# Redesigning a nanobody against CyaY

The target is the iron donor protein CyaY from Pajaroellobacter abortibovis: MGRDMESIIYDRRVEDVFRRLDKGLEKVDCSLVDYNREEDVVKMTFRNGKQCVLNTRRAASQIWLAARAKGWHFSYDEASGQWIDGKHGRMELFSTIASIVQEESGLVLQWGE

The starting nanobody, numbered sequentially along its chain: QVQLVESGGGLVQAGGSLRLSCAASGFTGPIALMRWYRQAPGKEREWVAAIKVKDNKPYYADSVKGRFTISRDNAKNTVYLQMNSLKPEDTAVYYCNVSARRGGRSLINYWGQGTQVTVSA

Computed backbone of the complex, before any changes:
Amino acid sequence: MGRDMESIIYDRRVEDVFRRLDKGLEKVDCSLVDYNREEDVVKMTFRNGKQCVLNTRRAASQIWLAARAKGWHFSYDEASGQWIDGKHGRMELFSTIASIVQEESGLVLQWGE
Amino acid sequence: QVQLVESGGGLVQAGGSLRLSCAASGFTGPIALMRWYRQAPGKEREWVAAIKVKDNKPYYADSVKGRFTISRDNAKNTVYLQMNSLKPEDTAVYYCNVSARRGGRSLINYWGQGTQVTVSA
Repeated sequence: MGRDMESIIYDRRVEDVFRRLDKGLEKVDCSLVDYNREEDVVKMTFRNGKQCVLNTRRAASQIWLAARAKGWHFSYDEASGQWIDGKHGRMELFSTIASIVQEESGLVLQWGE
Repeated sequence: QVQLVESGGGLVQAGGSLRLSCAASGFTGPIALMRWYRQAPGKEREWVAAIKVKDNKPYYADSVKGRFTISRDNAKNTVYLQMNSLKPEDTAVYYCNVSARRGGRSLINYWGQGTQVTVSA
């Protein structure tokens, strides 16, 4: 029961992440950032050919992000309601993505409410 | 059932033109974005052009800007790629991609089977 409930909660939280990404990226110039989701992988490709790749990791209840030879492992923080990577000074998932997108494309993303 | 059917590929000499079509059907939710990608042998698939359904605003990769035109037919959920001034480096399999909502989920991407474009010197 607890494991099945944990998987359901994880899946719901991941889908909320994808919906928020969709909303934040829906208005961007497609020539600056190409956003594509296939199953549990989201790939953002920038004009210079560099990529930011997000993978879900159900077995670990995490979201993994890779860009520019760096990797982040985000876990859901119950107290804040945010996805946090503690190994990088408690970096938050969406602010991390926004920073990468800004550096690679110059776009300032606004994450909707 | 979702279906994407590309057509219009073929063999053409450099400087020539081709018009690709992709007929999209079987979607249960609104289509947000229609795109063309291409993949040359031994290379990764690359984005070529996109059109946002809401406002029909087109977008192009730098390598095709000014030569290719993306457009769509609202009534038929069909996207087109007019390819002019073709170069040998445009040789690739061209794929249609459609982003649409399904149920209460986020946008889901659907891929066609591809159509071969070969541009001879």

Every structure here, and every gain, loss or tie in binding, is a computed estimate rather than a measurement.

1. What happens when the nanobody's CDR3 takes Arg105Asn and Ser106Ile? Result: computed binding goes down. Arg105 forms a salt bridge with target Glu15, while Ser106 hydrogen bonds to target Glu15 and Arg37 and rests against Phe18. Asn105 finds no lasting partner, and Ile106, with no hydroxyl to offer, only grazes Arg37. The loss of these polar links probably outweighs a new hydrogen bond from binder Lys52 to the backbone of target Lys27.

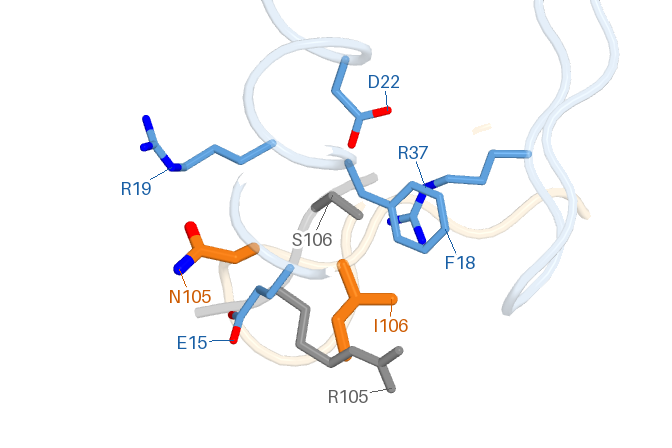
Arg105Asn and Ser106Ile near target Glu15, Phe18 and Arg37, with old side chains in gray, new ones in orange and target residues in blue. Only one of the repeated predictions is pictured each time, with dashes for its possible hydrogen bonds; a bond that most other predictions lack is treated as absent in the text.

2. How does Tyr59Leu in CDR2 fare alongside Gly104Glu in CDR3? Result: the pair is expected to reduce affinity sharply. In the starting design, still the best so far, Tyr59 lies against target Asp29 and Cys30, and Gly104 has no regular contact. The variant cannot be placed on the target with confidence. Losing the flat aromatic ring could be responsible, as could adding a charged side chain to a flexible spot in the loop.

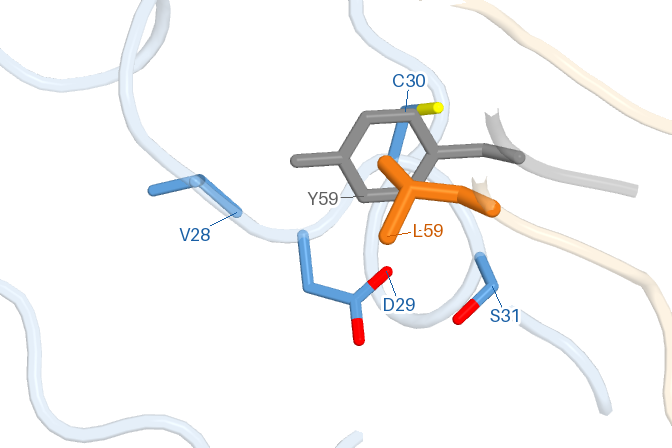
Tyr59Leu beside target Val28, Asp29, Cys30 and Ser31.

3. What about Gly103Ser and Gly104Ser, side by side in CDR3? Result: computed binding drops steeply. Neither glycine touches the target consistently, so lost contacts do not explain why no reliable complex emerges. Glycine allows backbone angles that other residues resist, and the loop may need that freedom at one or both positions.

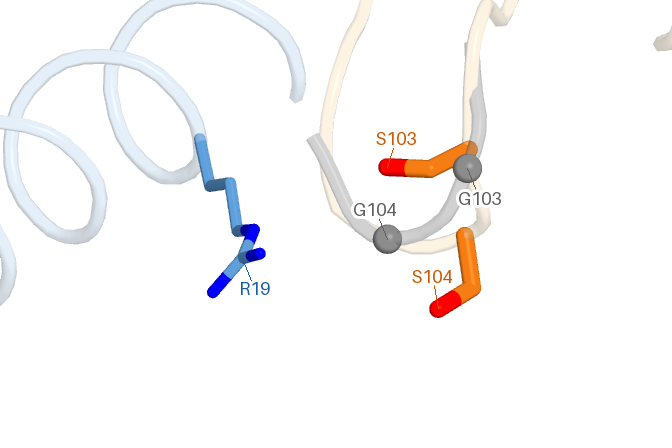
Gly103Ser and Gly104Ser near target Arg19, with the variant overlaid on the earlier design's pose.

4. What do Arg35Thr in CDR1 and Ser106Arg in CDR3 do together? Result: predicted affinity falls a long way, and the binding position becomes uncertain. Binder Arg35 normally makes a salt bridge with target Asp34 and a hydrogen bond to the backbone of target Tyr35. Threonine is uncharged and probably too short to stand in. The other change exchanges serine's compact hydroxyl for a long, positive side chain near target Arg37.

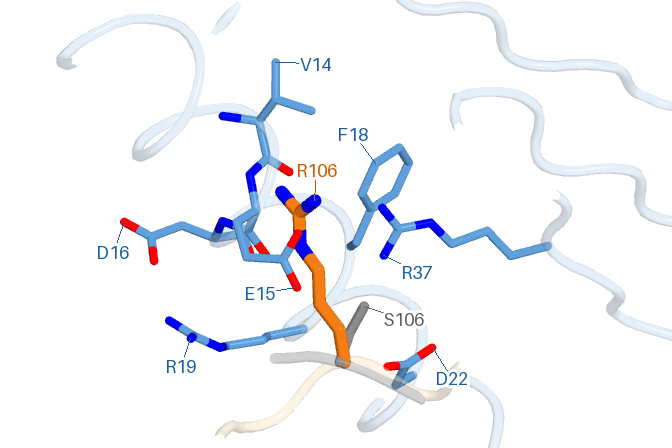
Ser106Arg overlaid on the earlier design's pose, among target Glu15, Phe18, Arg19 and Arg37.

5. What is the effect of Gly104Arg with Ser106Phe? Result: a large reduction in affinity is expected. There is no trustworthy model of this complex to inspect. Phenylalanine cannot reproduce the hydrogen bonds from Ser106 to target Glu15 and Arg37, and arginine puts bulk and charge where the loop had no side chain. Either could upset the fit of CDR3.

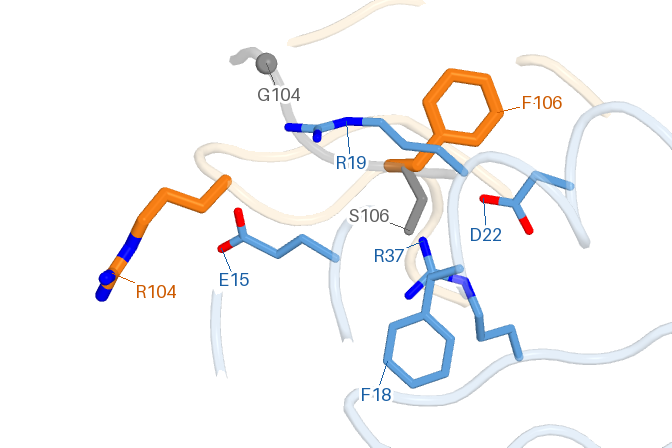
Gly104Arg and Ser106Phe with target Glu15, Phe18, Arg19 and Arg37.

6. How does the nanobody respond to Asn97Thr and Asn109His, at opposite ends of CDR3? Result: computed binding stays about level, and the starting design is kept. Asn97 only brushes target Asn36, and Thr97 makes no lasting contact. His109 preserves asparagine's hydrogen bonds to target Asn36 and the Arg37 backbone, and lays its ring along target residues 35 to 37. Binder Arg35 and Trp111 gain contacts with Asn36 too. However, binder Arg105 loses its salt bridge to target Glu15, and Trp111 its hydrogen bond to target Glu38, so the gains and losses seem to cancel.

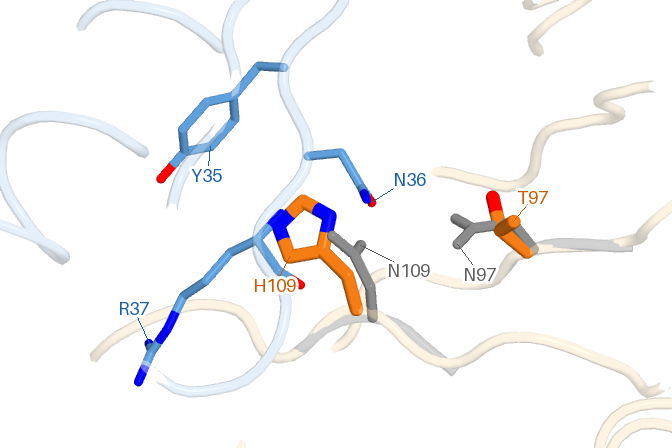
Asn97Thr and Asn109His next to target Tyr35, Asn36 and Arg37.

7. What follows from Lys52Arg in CDR2 combined with Asn109Leu? Result: computed binding goes far down, with no convincing placement on the target. Lys52 donates hydrogen bonds to the backbone of target Glu26 and Val28, and arginine's broader tip may not suit that geometry. Leucine is close to asparagine in size, but its side chain cannot hydrogen bond to the target strand at Asn36 and Arg37.

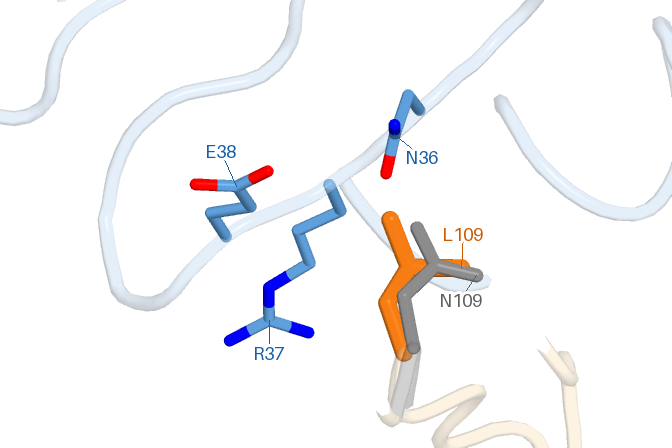
Asn109Leu by target Asn36, Arg37 and Glu38, superimposed on the earlier design's pose.

8. Where do Leu107Phe and Asn109Arg, both in CDR3, take the design? Result: they are expected to reduce affinity greatly. Leu107 sits against target Asp22 and hydrogen bonds to it through the backbone, while Asn109 holds the target strand. The variant's position is too uncertain to show what survives. Both replacements are larger, so crowding is plausible, and Arg109 would also bring positive charge near target Arg37.

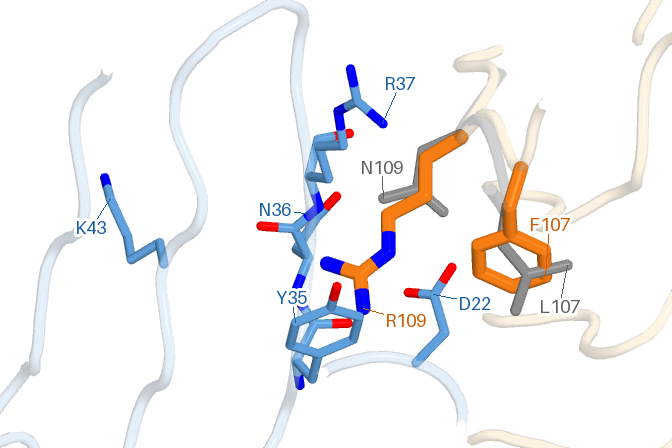
Leu107Phe and Asn109Arg superimposed on the earlier design's pose, near target Asp22, Tyr35, Asn36 and Arg37.

9. What if Tyr59Arg is paired with Ser106Tyr? Result: predicted binding is much weaker, and no dependable complex forms in the model. Arginine might seem a match for target Asp29, but it gives up the ring that covers Asp29 and Cys30. Tyr106 retains a hydroxyl, though much farther from the backbone than serine's, where it is unlikely to meet target Glu15 and Arg37 in the same way.

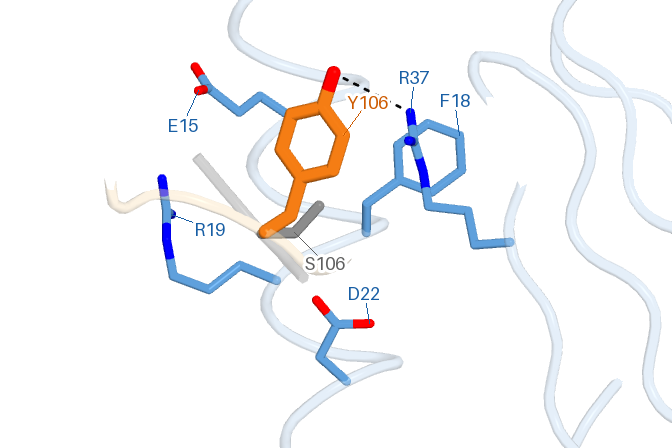
Ser106Tyr among target Glu15, Phe18, Arg19, Asp22 and Arg37.

10. What comes of Asp55Leu in CDR2 and Arg105Leu in CDR3? Result: computed binding goes up, making this the best design so far. Asp55 had no steady partner, whereas Leu55 leans on target Lys27, whose long hydrocarbon stem can suit a nonpolar neighbor. Nearby, binder Lys52 adds a hydrogen bond to the backbone of target Leu25 and settles against Glu26. Leu105 still touches target Glu15, giving up the salt bridge but also the like-charge encounter with target Arg37. Along the target strand, binder Arg35 gains a hydrogen bond to Asn36, and binder Asn109 loses one to the Arg37 backbone. Both leucines carry forward, though their separate effects are unknown.

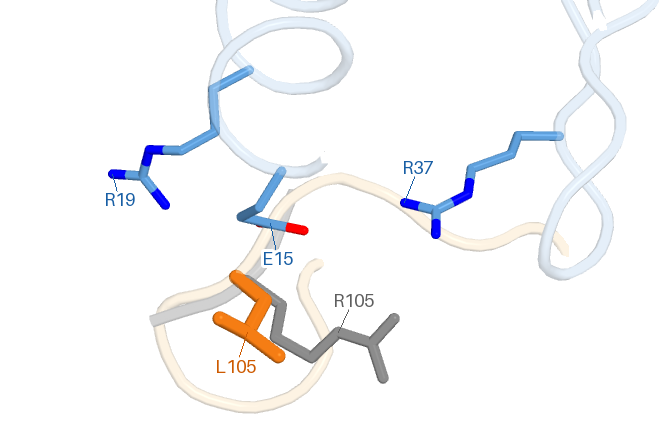
Arg105Leu alongside target Glu15, Arg19 and Arg37.

11. What does the reversal Leu105Arg do in company with Asn109Ser? Result: the pair is expected to enhance affinity. Arg105 restores the salt bridge to target Glu15 while staying snug against it, despite the nearness of target Arg37. Ser109 keeps asparagine's contacts with target Asn36 and its backbone pairing with Arg37, and adds a side-chain hydrogen bond to the Arg37 backbone. Either added polar link could explain the gain. The best design so far now differs from the start by Leu55 and Ser109.

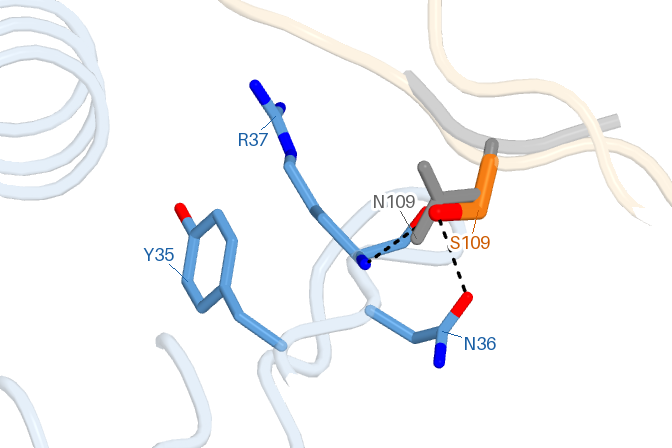
Asn109Ser against target Tyr35, Asn36 and Arg37.

12. How do Tyr59Met and Leu107Trp compare with the residues they replace? Result: computed binding declines. Met59 still covers target Asp29 and Cys30, and Trp107 keeps both the packing and the backbone hydrogen bond at target Asp22. At target Cys30, binder Leu33 comes into contact as binder Lys52 withdraws. The contacts are too similar to explain the decline.

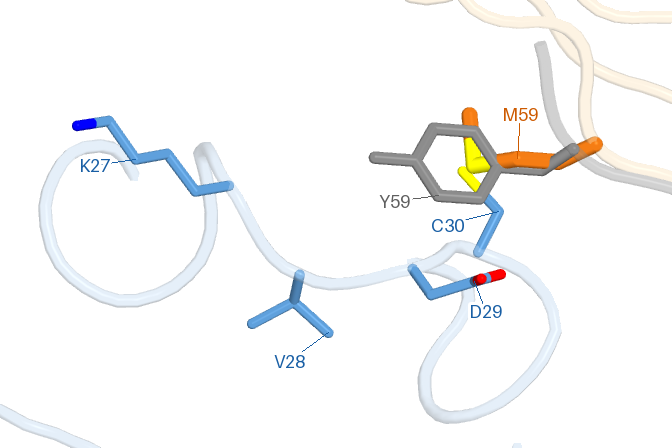
Tyr59Met by target Lys27, Val28, Asp29 and Cys30.

13. What happens with Arg35Lys and Ser106Arg? Result: this variant is expected to reduce affinity. Lys35 retains the salt bridge to target Asp34 and the hydrogen bond to the Tyr35 backbone, but misses arginine's link to Asn36. Arg106 gains a salt bridge to target Glu15 and reaches the Glu39 backbone, while dropping serine's hydrogen bonds to Glu15 and Arg37. Binder Leu107 also loses its hydrogen bond to target Asp22, Ile108 its contact with target Arg37, and Trp111 its bond to target Glu38. The new salt bridge may come at the price of unsettling the loop.

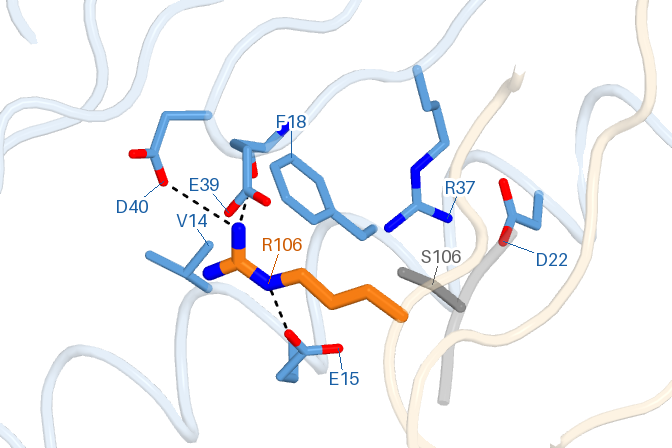
Ser106Arg surrounded by target Glu15, Phe18, Arg37 and Glu39.

14. What do the neighboring CDR3 changes Ile108Phe and Ser109Asp bring? Result: computed binding rises, and both join the best design so far. Ile108 touches only target Arg37, while the broader Phe108 extends to Glu39 as well. Asp109 preserves serine's hydrogen bonds to target Asn36 and the Arg37 backbone, and now packs against Arg37. This wider coverage of the strand appears to outweigh placing a negative charge near target Glu38 and losing the hydrogen bonds from binder Arg35 and Asn97 to target Asn36.

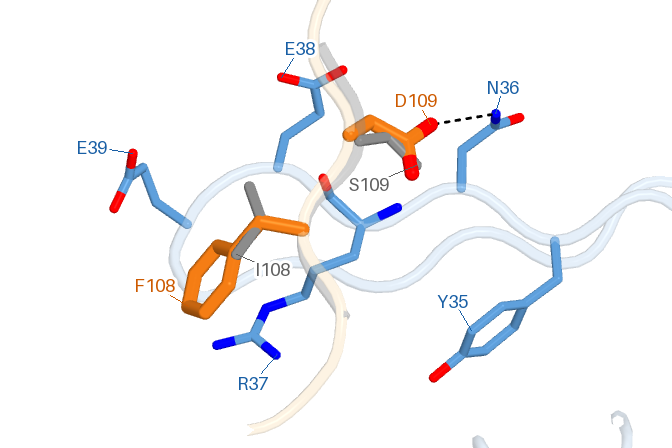
Ile108Phe and Ser109Asp along target Asn36, Arg37, Glu38 and Glu39.

15. How does the design handle Asn97Lys with Arg105Phe? Result: predicted affinity drops substantially. Lys97 turns a glancing contact with target Asn36 into a hydrogen bond, but binder Asp109 loses its own bond to that residue. Phe105 gives up the salt bridge to target Glu15 and merely skims Glu15 and Arg19. Binder Arg102 and Phe108 also lose their salt bridge and packing, respectively, at target Glu39. Since an improved variant carried leucine at 105, this broader loosening of CDR3 is a likelier cause than the missing charge alone.

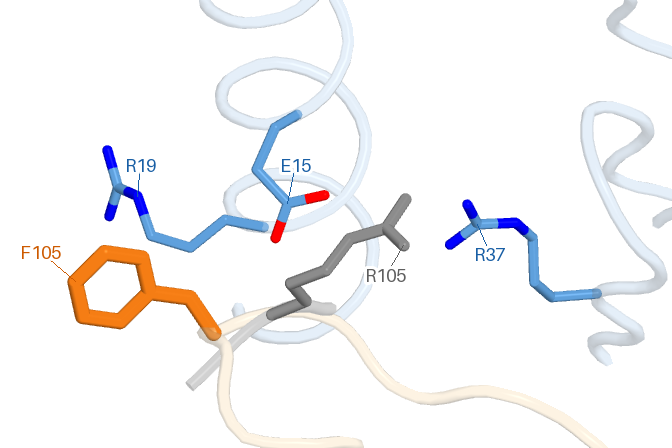
Arg105Phe near target Glu15, Arg19 and Arg37.

16. What is the outcome of Tyr59Leu together with Phe108Gly? Result: computed binding goes down sharply, and the nanobody has no well-defined position. Two aromatic rings disappear at once, one from target Asp29 and Cys30 and the other from target Arg37 and Glu39. Leucine offers a smaller surface and glycine no side chain, so the design probably loses packing in both places.

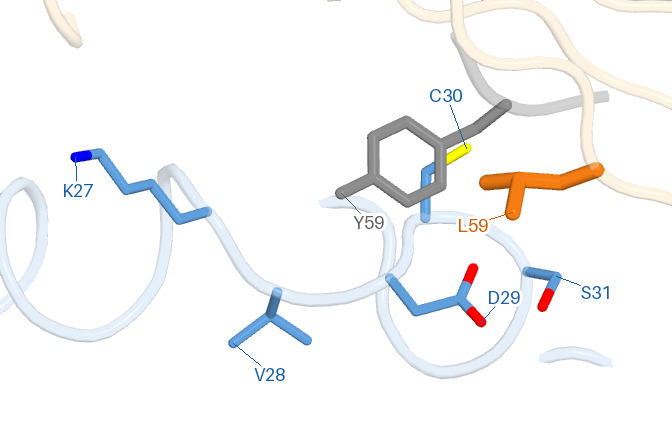
Tyr59Leu with target Lys27, Val28, Asp29, Cys30 and Ser31.

17. What about Arg35Pro combined with Leu107Phe? Result: a major loss of affinity is predicted, with no reliable bound arrangement. Proline cannot replace arginine's salt bridge to target Asp34 or its hydrogen bond to the target Tyr35 backbone, and it may distort the nanobody's own strand. Phe107 may also fit less well than leucine against target Asp22, though its share of the loss is unknown.

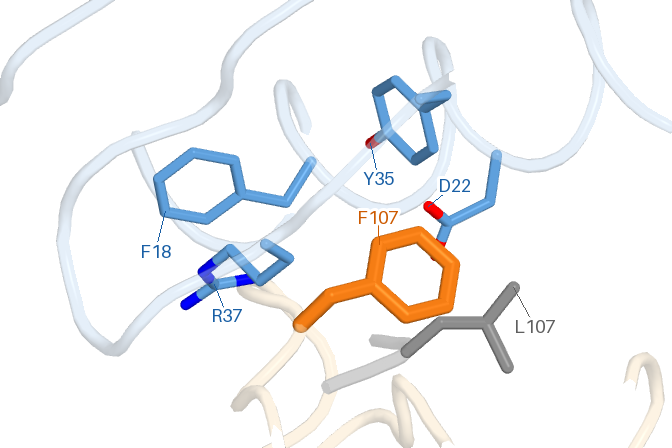
Leu107Phe laid over the earlier design's pose, near target Phe18, Asp22, Tyr35 and Arg37.

18. How do Tyr59Trp and Ser106Met perform? Result: they are expected to reduce affinity considerably. Trp59 rests on target Asp29 and Cys30, as tyrosine does. Met106 touches target Glu15, Phe18 and Arg37, but the side-chain and backbone hydrogen bonds that Ser106 makes are gone, along with its contact with target Arg19. Binder Arg105 also stops packing against Glu15. This suggests that nonpolar contact is a poor substitute for serine's hydrogen bonds.

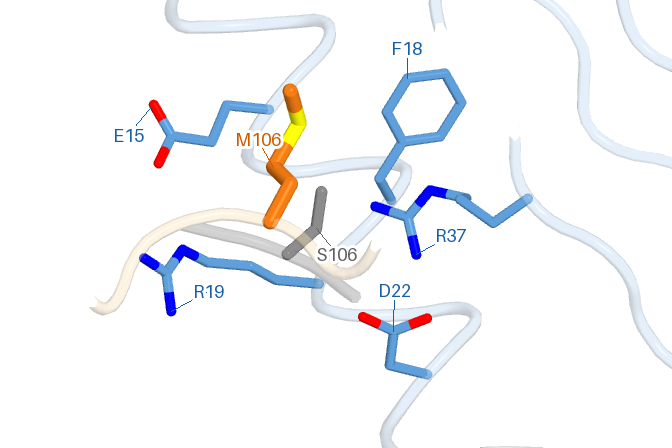
Tyr59Trp's partner change, Ser106Met, among target Glu15, Phe18, Arg19 and Arg37.

The best design overall is variant 14, which differs from the start by Asp55Leu, Ile108Phe and Asn109Asp. Its interface is predicted with confidence, and its computed binding is far stronger than the starting nanobody's.

Its sequence is: QVQLVESGGGLVQAGGSLRLSCAASGFTGPIALMRWYRQAPGKEREWVAAIKVKLNKPYYADSVKGRFTISRDNAKNTVYLQMNSLKPEDTAVYYCNVSARRGGRSLFDYWGQGTQVTVSA

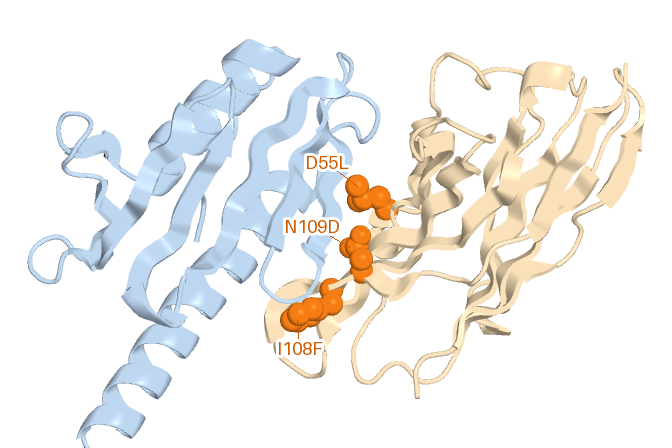
The final complex, with the target in pale blue, the nanobody in pale orange and the side chains that differ from the start as orange spheres.

What does CyaY want from a binder? Changes were always made in pairs, so the evidence for any one position is indirect. Along the target strand from Asp34 to Glu39, the predictions favor arginine at binder position 35 to pair with Asp34, a broad ring at 108 to cover Arg37 and Glu39, and a short hydrogen-bonding residue such as aspartate or serine at 109. Binder Tyr37, Arg102 and Trp111 add polar contacts here, though none was varied.

At the target helix bearing Glu15, Phe18, Arg19 and Asp22, the predictions favor the small hydroxyl of binder Ser106, as every variant with a larger residue there fares worse. They also favor leucine at 107 and glycines at 103 and 104. Arginine at 105 supplies a salt bridge, although leucine appears to be tolerated.

Around target Leu25 to Ser31, the favored binder has Lys52 bonding to the backbone, Tyr59 over Asp29 and Cys30, and the unchanged Trp47 and Ala50 against Cys30. Leu55 arrives with an improvement, but has no steady target contact in the final model.

The predictions weigh against replacing binder Arg35, Tyr59 or Ser106, putting aromatic rings at 107 or leucine or arginine at 109, and adding side chains to the CDR3 glycines. They favor extra packing that leaves the loop's hydrogen bonds to the target in place.